# Tuning a nanobody against a GIY-YIG domain protein

A glutamate sits on a helix of the target, a GIY-YIG domain-containing protein from Caudoviricetes, ringed by a threonine and tyrosines from the starting nanobody's CDR1 loop. CDR3 lies along the same helix and reaches the neighbouring strands. Nothing here is tested at the bench: all structures and outcomes are computed.

Target sequence: MDSDSNAGVYVLRLEHGKWYVGYSADLAHRLDRHTRGGGAAGWTRTHKVLEVYAVVRGVGKDYEREATLSLMRQCGWENVRGAGWCCEYLAHPPKALRS

Starting nanobody: QVQLQESGGGLVQAGGSLKLSCTASGLTFKYYDMGWFRQIARKKREFVASIRALSGSTNYLDSVKGRFIISRDDAKNTLYLQMNSLKPEDTAVYYCAAVLGLYPELTEETFFYWGQGTQVTVSS

Structure prediction before any mutation:
């Protein structure tokens, strides 16, 4: 299927200095959904997608997690979502940032 | 916490060789683009070499091409710079730098993590 042939991690630049990191087994389909604004999670509904900032093919969910944490360190944990941290509101910085 | 620690600097005569190392902790090293920069006293830091995560593609400052070799050992979380045919103008503090491997261009402004630097002095 198309989803299995085009897998990887993507990084979206959003409004208000926000970021989203996602993984998809079908990058083309997933990115098309995000750029149309349809089916977005609360985060990408509240902060509209400005661009697909980066696409890294051939990597998995461990890269997605690393990228999410790295961007949180660079841009502030409040400004980045992905890899299981998908809620619009996080009360505390993820514990993983303390390593 | 992310730490980069350089080593291998020192005093060497022109024409000599040195090998710099940079050990990284607090990150998944294989996913990071790595670079070496150098700062000659009171001058702007300049790019020396970079090596991409995953692909291993390298890029070099023109004046060091053919003399310097950047490499990485992902199993040891270590970046290297083999410096051959050293010249007095290579005298500088050399810095290790890292950023997650997702940026299309690698400039001083792109790199996020930096080491403390190691002095290389090349005498005539």

Residues are numbered sequentially along each chain, not by an antibody scheme. Each mutation is made in the nanobody and compared with the current lead, the best design so far.

## Design 1: Y32G

Q: In CDR1, Y32 hydrogen-bonds to that target glutamate, E66, and packs against it. Does Y32G make a better binder?

A: No, a far worse one is predicted, with no reliable pose. Glycine has neither ring nor hydroxyl, so it probably leaves E66 without an important partner. Y32 stays.

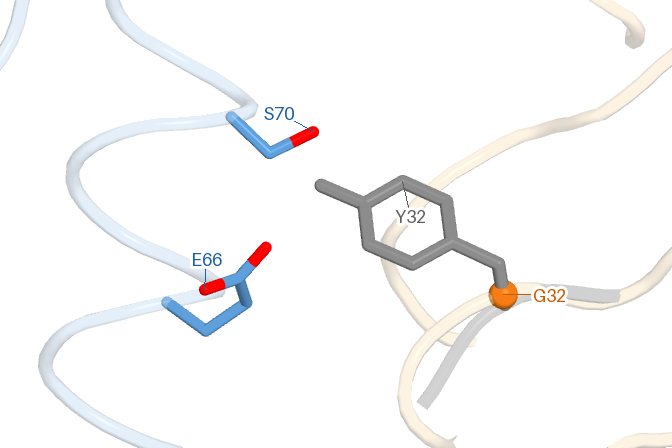
Y32G laid onto the earlier pose near target E66 and S70, with the old side chain gray, the new residue orange and target residues blue. In every panel, a dashed line is a polar contact in that particular model; a bond that most other predictions lack is treated as absent in the text.

## Design 2: Y32D

Q: What does Y32D, replacing the same partner of E66, do to affinity?

A: It lowers predicted affinity sharply, and again no convincing complex emerges. Aspartate lacks the ring and would bring negative charge toward a glutamate. The mutation is dropped.

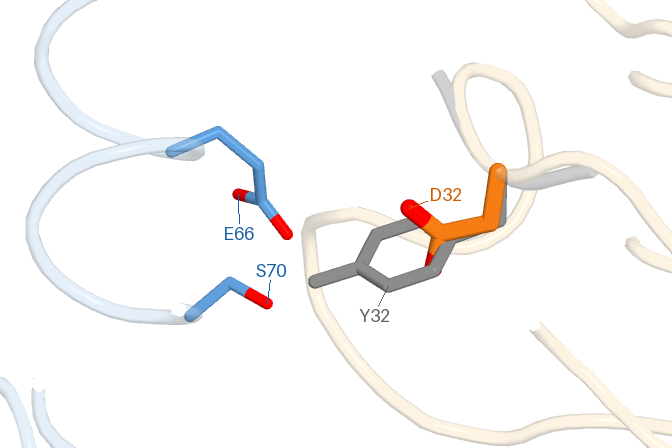
Y32D laid onto the earlier pose, beside target E66 and S70.

## Design 3: L102F

Q: In CDR3, L102 rests against the target's strand residues Y53 and A54. How does L102F affect complex formation?

A: It is predicted to leave it about the same. The ring adds target V11, A67 and L71, and nearby CDR3 residues gain contacts, but binder T28 loses its hold on E66. Gains and losses may cancel. The lead is unchanged.

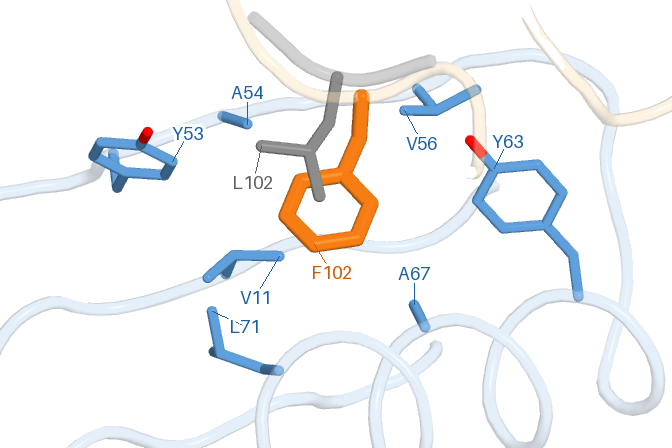
L102F among target V11, Y53, A54, A67 and L71.

## Design 4: G101N

Q: The backbone of G101, in CDR3, hydrogen-bonds to target Y63. Is G101N an improvement or a regression?

A: A predicted improvement, and it becomes the current lead. The backbone bond remains, while binder L102 trades target Y53 for V11. Asparagine adds no contact of its own, so the cause is unclear; it may subtly reshape the loop.

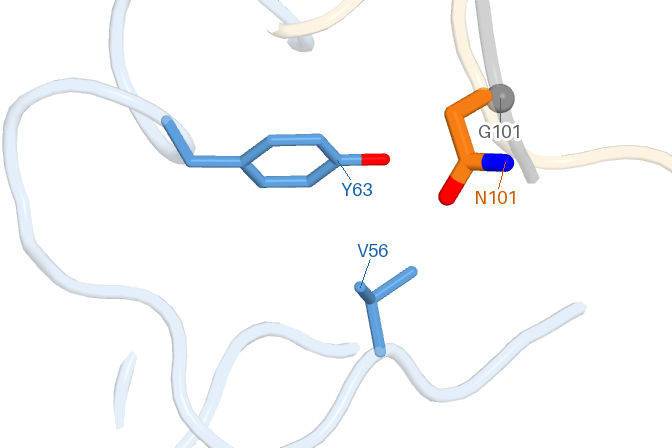
G101N beside target V56 and Y63.

## Design 5: Y31D

Q: In CDR1, Y31 hydrogen-bonds to target D62 and lies against the helix around Y63. Would you expect Y31D to help engagement?

A: No, it should hinder it severely; the model finds no dependable pose. Losing the ring and placing a carboxylate near the acidic D62 and E66 are both plausible causes. Y31 stays.

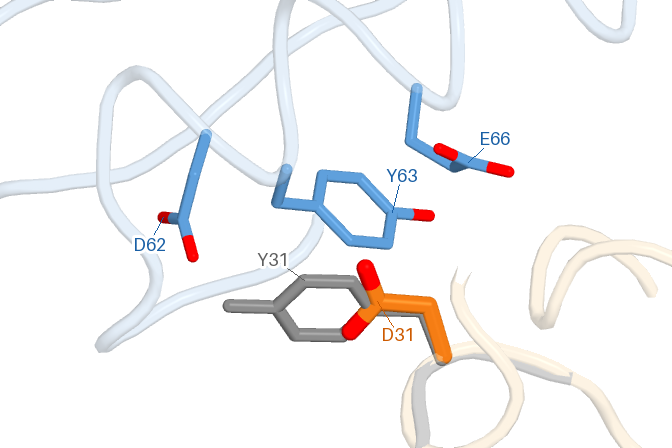
Y31D laid onto the earlier pose, near target D62, Y63 and E66.

## Design 6: L100A

Q: In CDR3, L100 nestles against Y63, A67 and S70 on the target helix. What affinity change is expected for L100A?

A: A large predicted decrease, with no trustworthy pose. Alanine is probably too short to cover this patch, giving up hydrophobic burial in the middle of the interface. L100 stays.

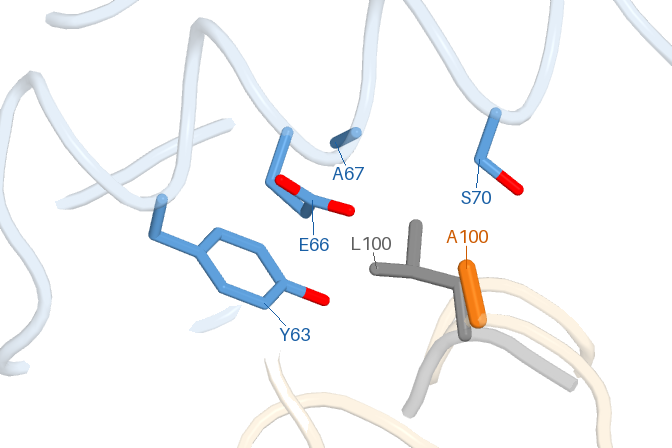
L100A with target Y63, E66, A67 and S70.

## Design 7: G26N

Q: G26, in CDR1, only grazes target R73 and S99. Does G26N make a better binder?

A: No, it is predicted to be no different. Asparagine also just brushes those residues, suggesting that this position is too peripheral to contribute much. The lead keeps glycine.

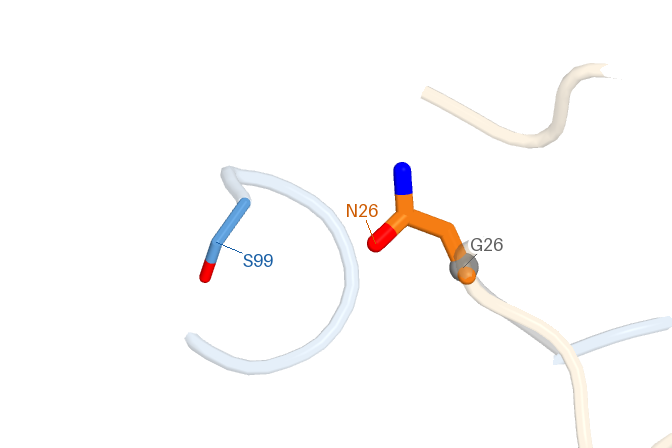
G26N near target S99.

## Design 8: L102M

Q: In the current lead, L102 touches target V11 and A54. What does L102M do to affinity?

A: It raises predicted affinity, and this design takes the lead. Methionine keeps both contacts and recovers Y53. Its slender, flexible chain may fit against the strands without the disturbance to CDR1 that accompanies phenylalanine.

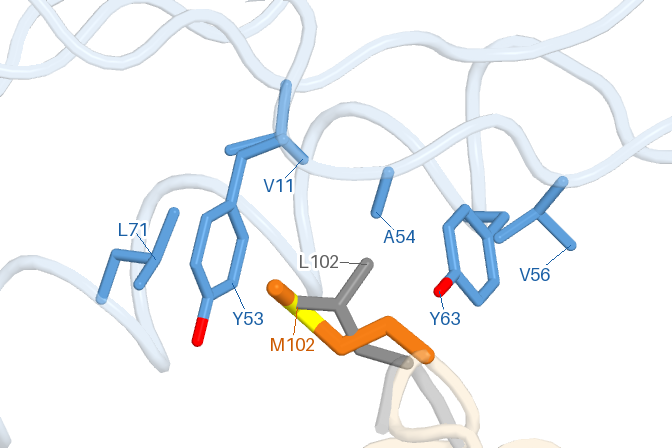
L102M among target V11, Y53, A54, V56, Y63 and L71.

## Design 9: L100Y

Q: L100 still covers target Y63, A67 and S70. How does L100Y affect complex formation?

A: Complex formation is predicted to be disfavoured. Tyrosine touches Y63, E66 and A67 but leaves S70. Binder N101 and M102 gain contacts, yet T28 loses its hydrogen bonds to E66, and framework V2 parts from target R73. The larger ring seems to shift the binder on the helix. Leucine is kept.

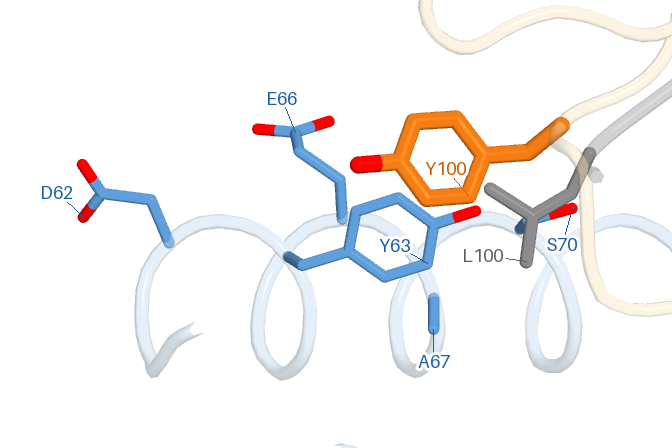
L100Y beside target D62, Y63, E66, A67 and S70.

## Design 10: Y113W

Q: At the end of CDR3, Y113 lies against target R73 and hydrogen-bonds to it. Is Y113W an improvement or a regression?

A: Neither; predicted binding is on par. Tryptophan keeps the packing without the hydrogen bond, so an aromatic face against the arginine may be enough. The lead keeps Y113.

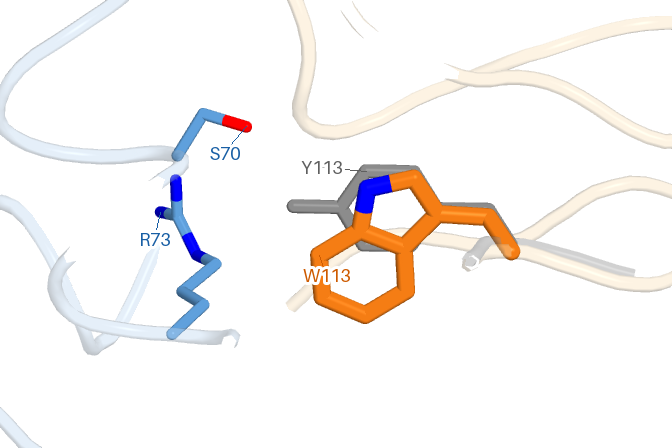
Y113W near target S70 and R73.

## Design 11: N101F

Q: N101 holds target Y63 through its backbone. Would you expect N101F to help engagement?

A: No, predicted engagement is about the same. The backbone bond survives and the ring reaches target V56. Binder L100 gains E66, while M102 loses V11, which looks like an even exchange. N101 stays.

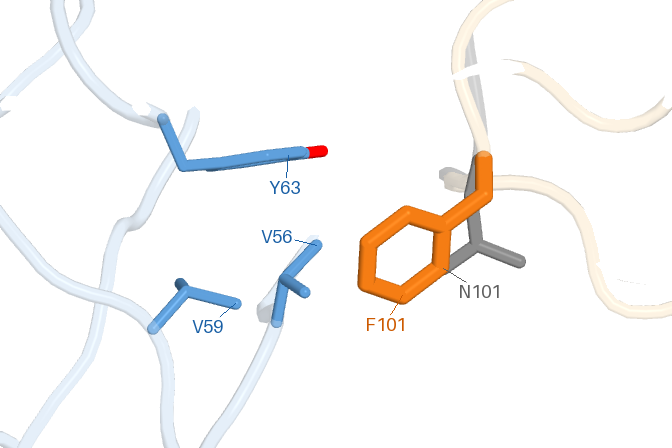
N101F with target V56, V59 and Y63.

## Design 12: F112D

Q: In CDR3, F112 leans on R73 and Q74 of the target helix. What affinity change is expected for F112D?

A: A steep predicted decrease. Aspartate hydrogen-bonds to S70 and Q74 but gives up the ring's packing. Binder L100 and M102 gain contacts, while V2 loses R73 and T28 loses its bonds to E66. The new polar contacts apparently cannot replace a broad nonpolar surface. F112 stays.

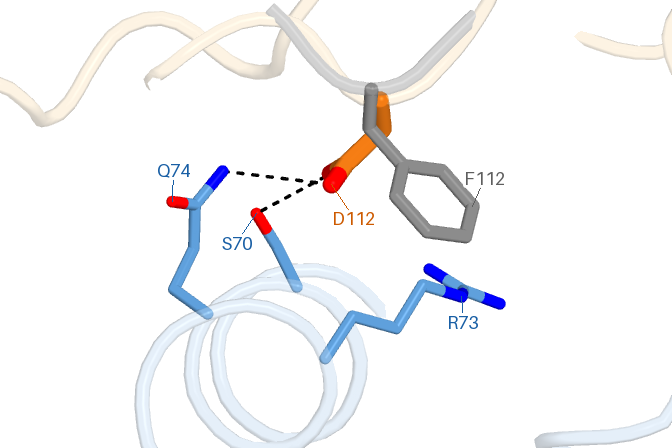
F112D near target S70, R73 and Q74, with the old binder laid onto the new pose.

## Design 13: T28V

Q: In CDR1, T28 packs against target E66 and hydrogen-bonds to it through both backbone and side chain. Does T28V make a better binder?

A: Yes, the model predicts so, and it becomes the current lead. Valine keeps the backbone bond and the packing, with a methyl in place of the hydroxyl. The contacts alone do not explain the gain; perhaps the hydroxyl's bond does not repay the cost of shedding water.

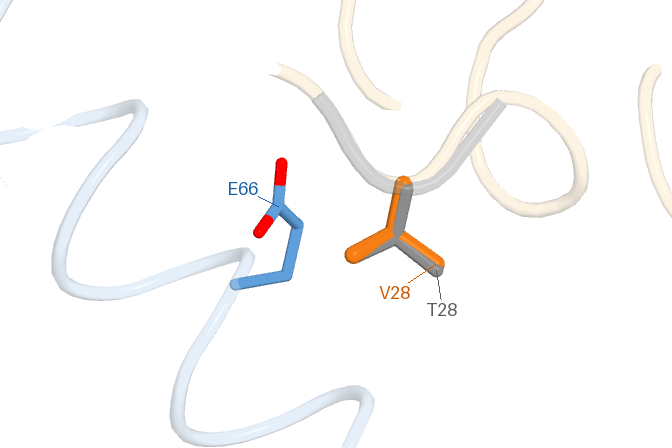
T28V beside target E66.

## Design 14: F112L

Q: F112 still lies against target R73 and Q74. What does F112L do to affinity?

A: It lowers predicted affinity. Leucine keeps Q74 but loses R73. Being hydrophobic seems insufficient here: a flat ring probably suits the arginine better. The mutation is dropped.

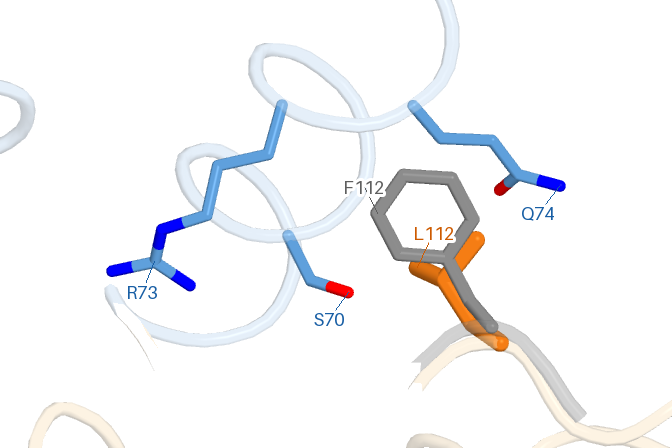
F112L with target S70, R73 and Q74.

## Design 15: N101L

Q: N101 retains its backbone bond to target Y63. How does N101L affect complex formation?

A: It is predicted to be strongly disfavoured. Leucine packs against Y63 and A67, but the backbone bond disappears. Binder L100 gains E66, while M102 loses A54 and Y103 loses its hydrogen bond to Q74. Since glycine, asparagine and phenylalanine all keep the backbone bond, leucine may be pulling the loop out of position. N101 stays.

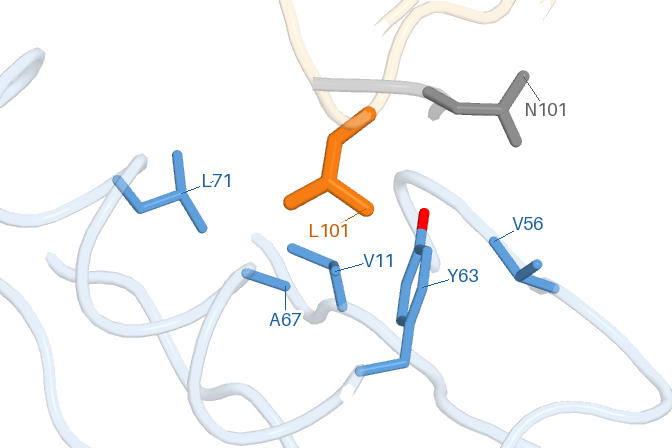
N101L among target V11, V56, Y63, A67 and L71, with the old binder laid onto the new pose.

## Design 16: Y31F

Q: Y31 hydrogen-bonds to target D62 and packs against D62 and Y63. Is Y31F an improvement or a regression?

A: Neither; it is predicted to bind comparably. Phenylalanine touches D62, Y63 and E66, though the bond to D62 is gone, as is binder Y103's bond to Q74. Set beside Y31D, this suggests that the ring matters more than its hydroxyl. The lead is unchanged.

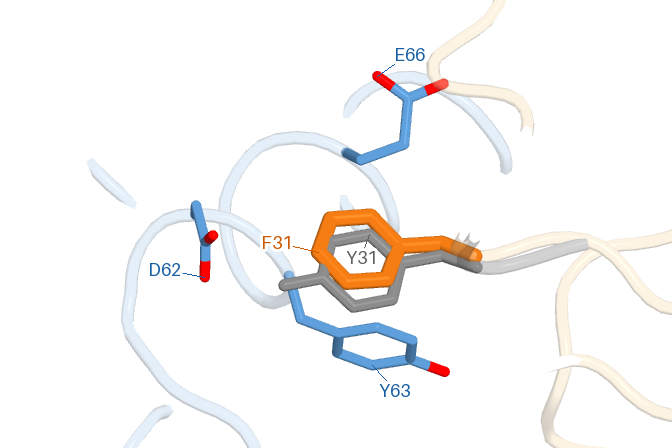
Y31F beside target D62, Y63 and E66.

## The overall best

Design 13 is the best, carrying G101N, L102M and T28V. It is predicted to bind far better than the starting nanobody, with a confidently modelled interface.

Final sequence: QVQLQESGGGLVQAGGSLKLSCTASGLVFKYYDMGWFRQIARKKREFVASIRALSGSTNYLDSVKGRFIISRDDAKNTLYLQMNSLKPEDTAVYYCAAVLNMYPELTEETFFYWGQGTQVTVSS

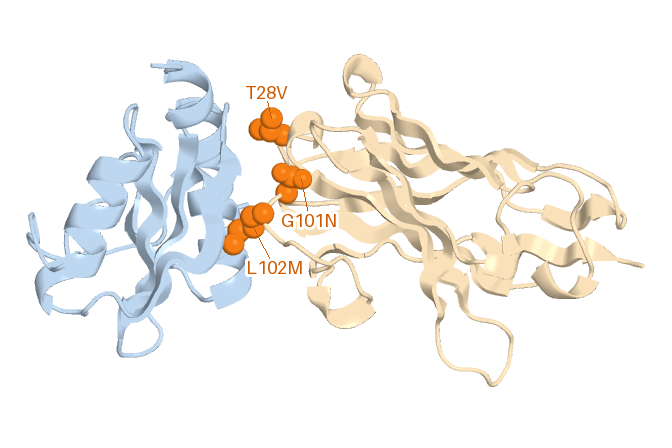
The final complex, with the target pale blue, the binder pale orange and the side chains that differ from the start as orange spheres.

## What this target wants from a binder

The predictions favour a binder that covers the target helix from D62 to Q74 with rings and well-fitted nonpolar side chains. Binder positions 31, 32, 100 and 112 appear to carry the interface. They favour tyrosine or phenylalanine at 31, tyrosine against target E66 at 32, leucine at 100, and phenylalanine against target R73 and Q74 at 112.

Around this core, the predictions favour valine at 28, with its backbone bond to E66, and methionine at 102, reaching the target's strands. Asparagine or phenylalanine suits 101, preserving the backbone bond to Y63. Position 113 accepts tyrosine or tryptophan, and 26 glycine or asparagine.

The predictions argue against aspartate at 31, 32 or 112, glycine at 32, alanine or tyrosine at 100, and leucine at 101 or 112. Extra contacts in CDR3 bring no predicted benefit in the designs where position 28 loses its hydrogen bonds to E66.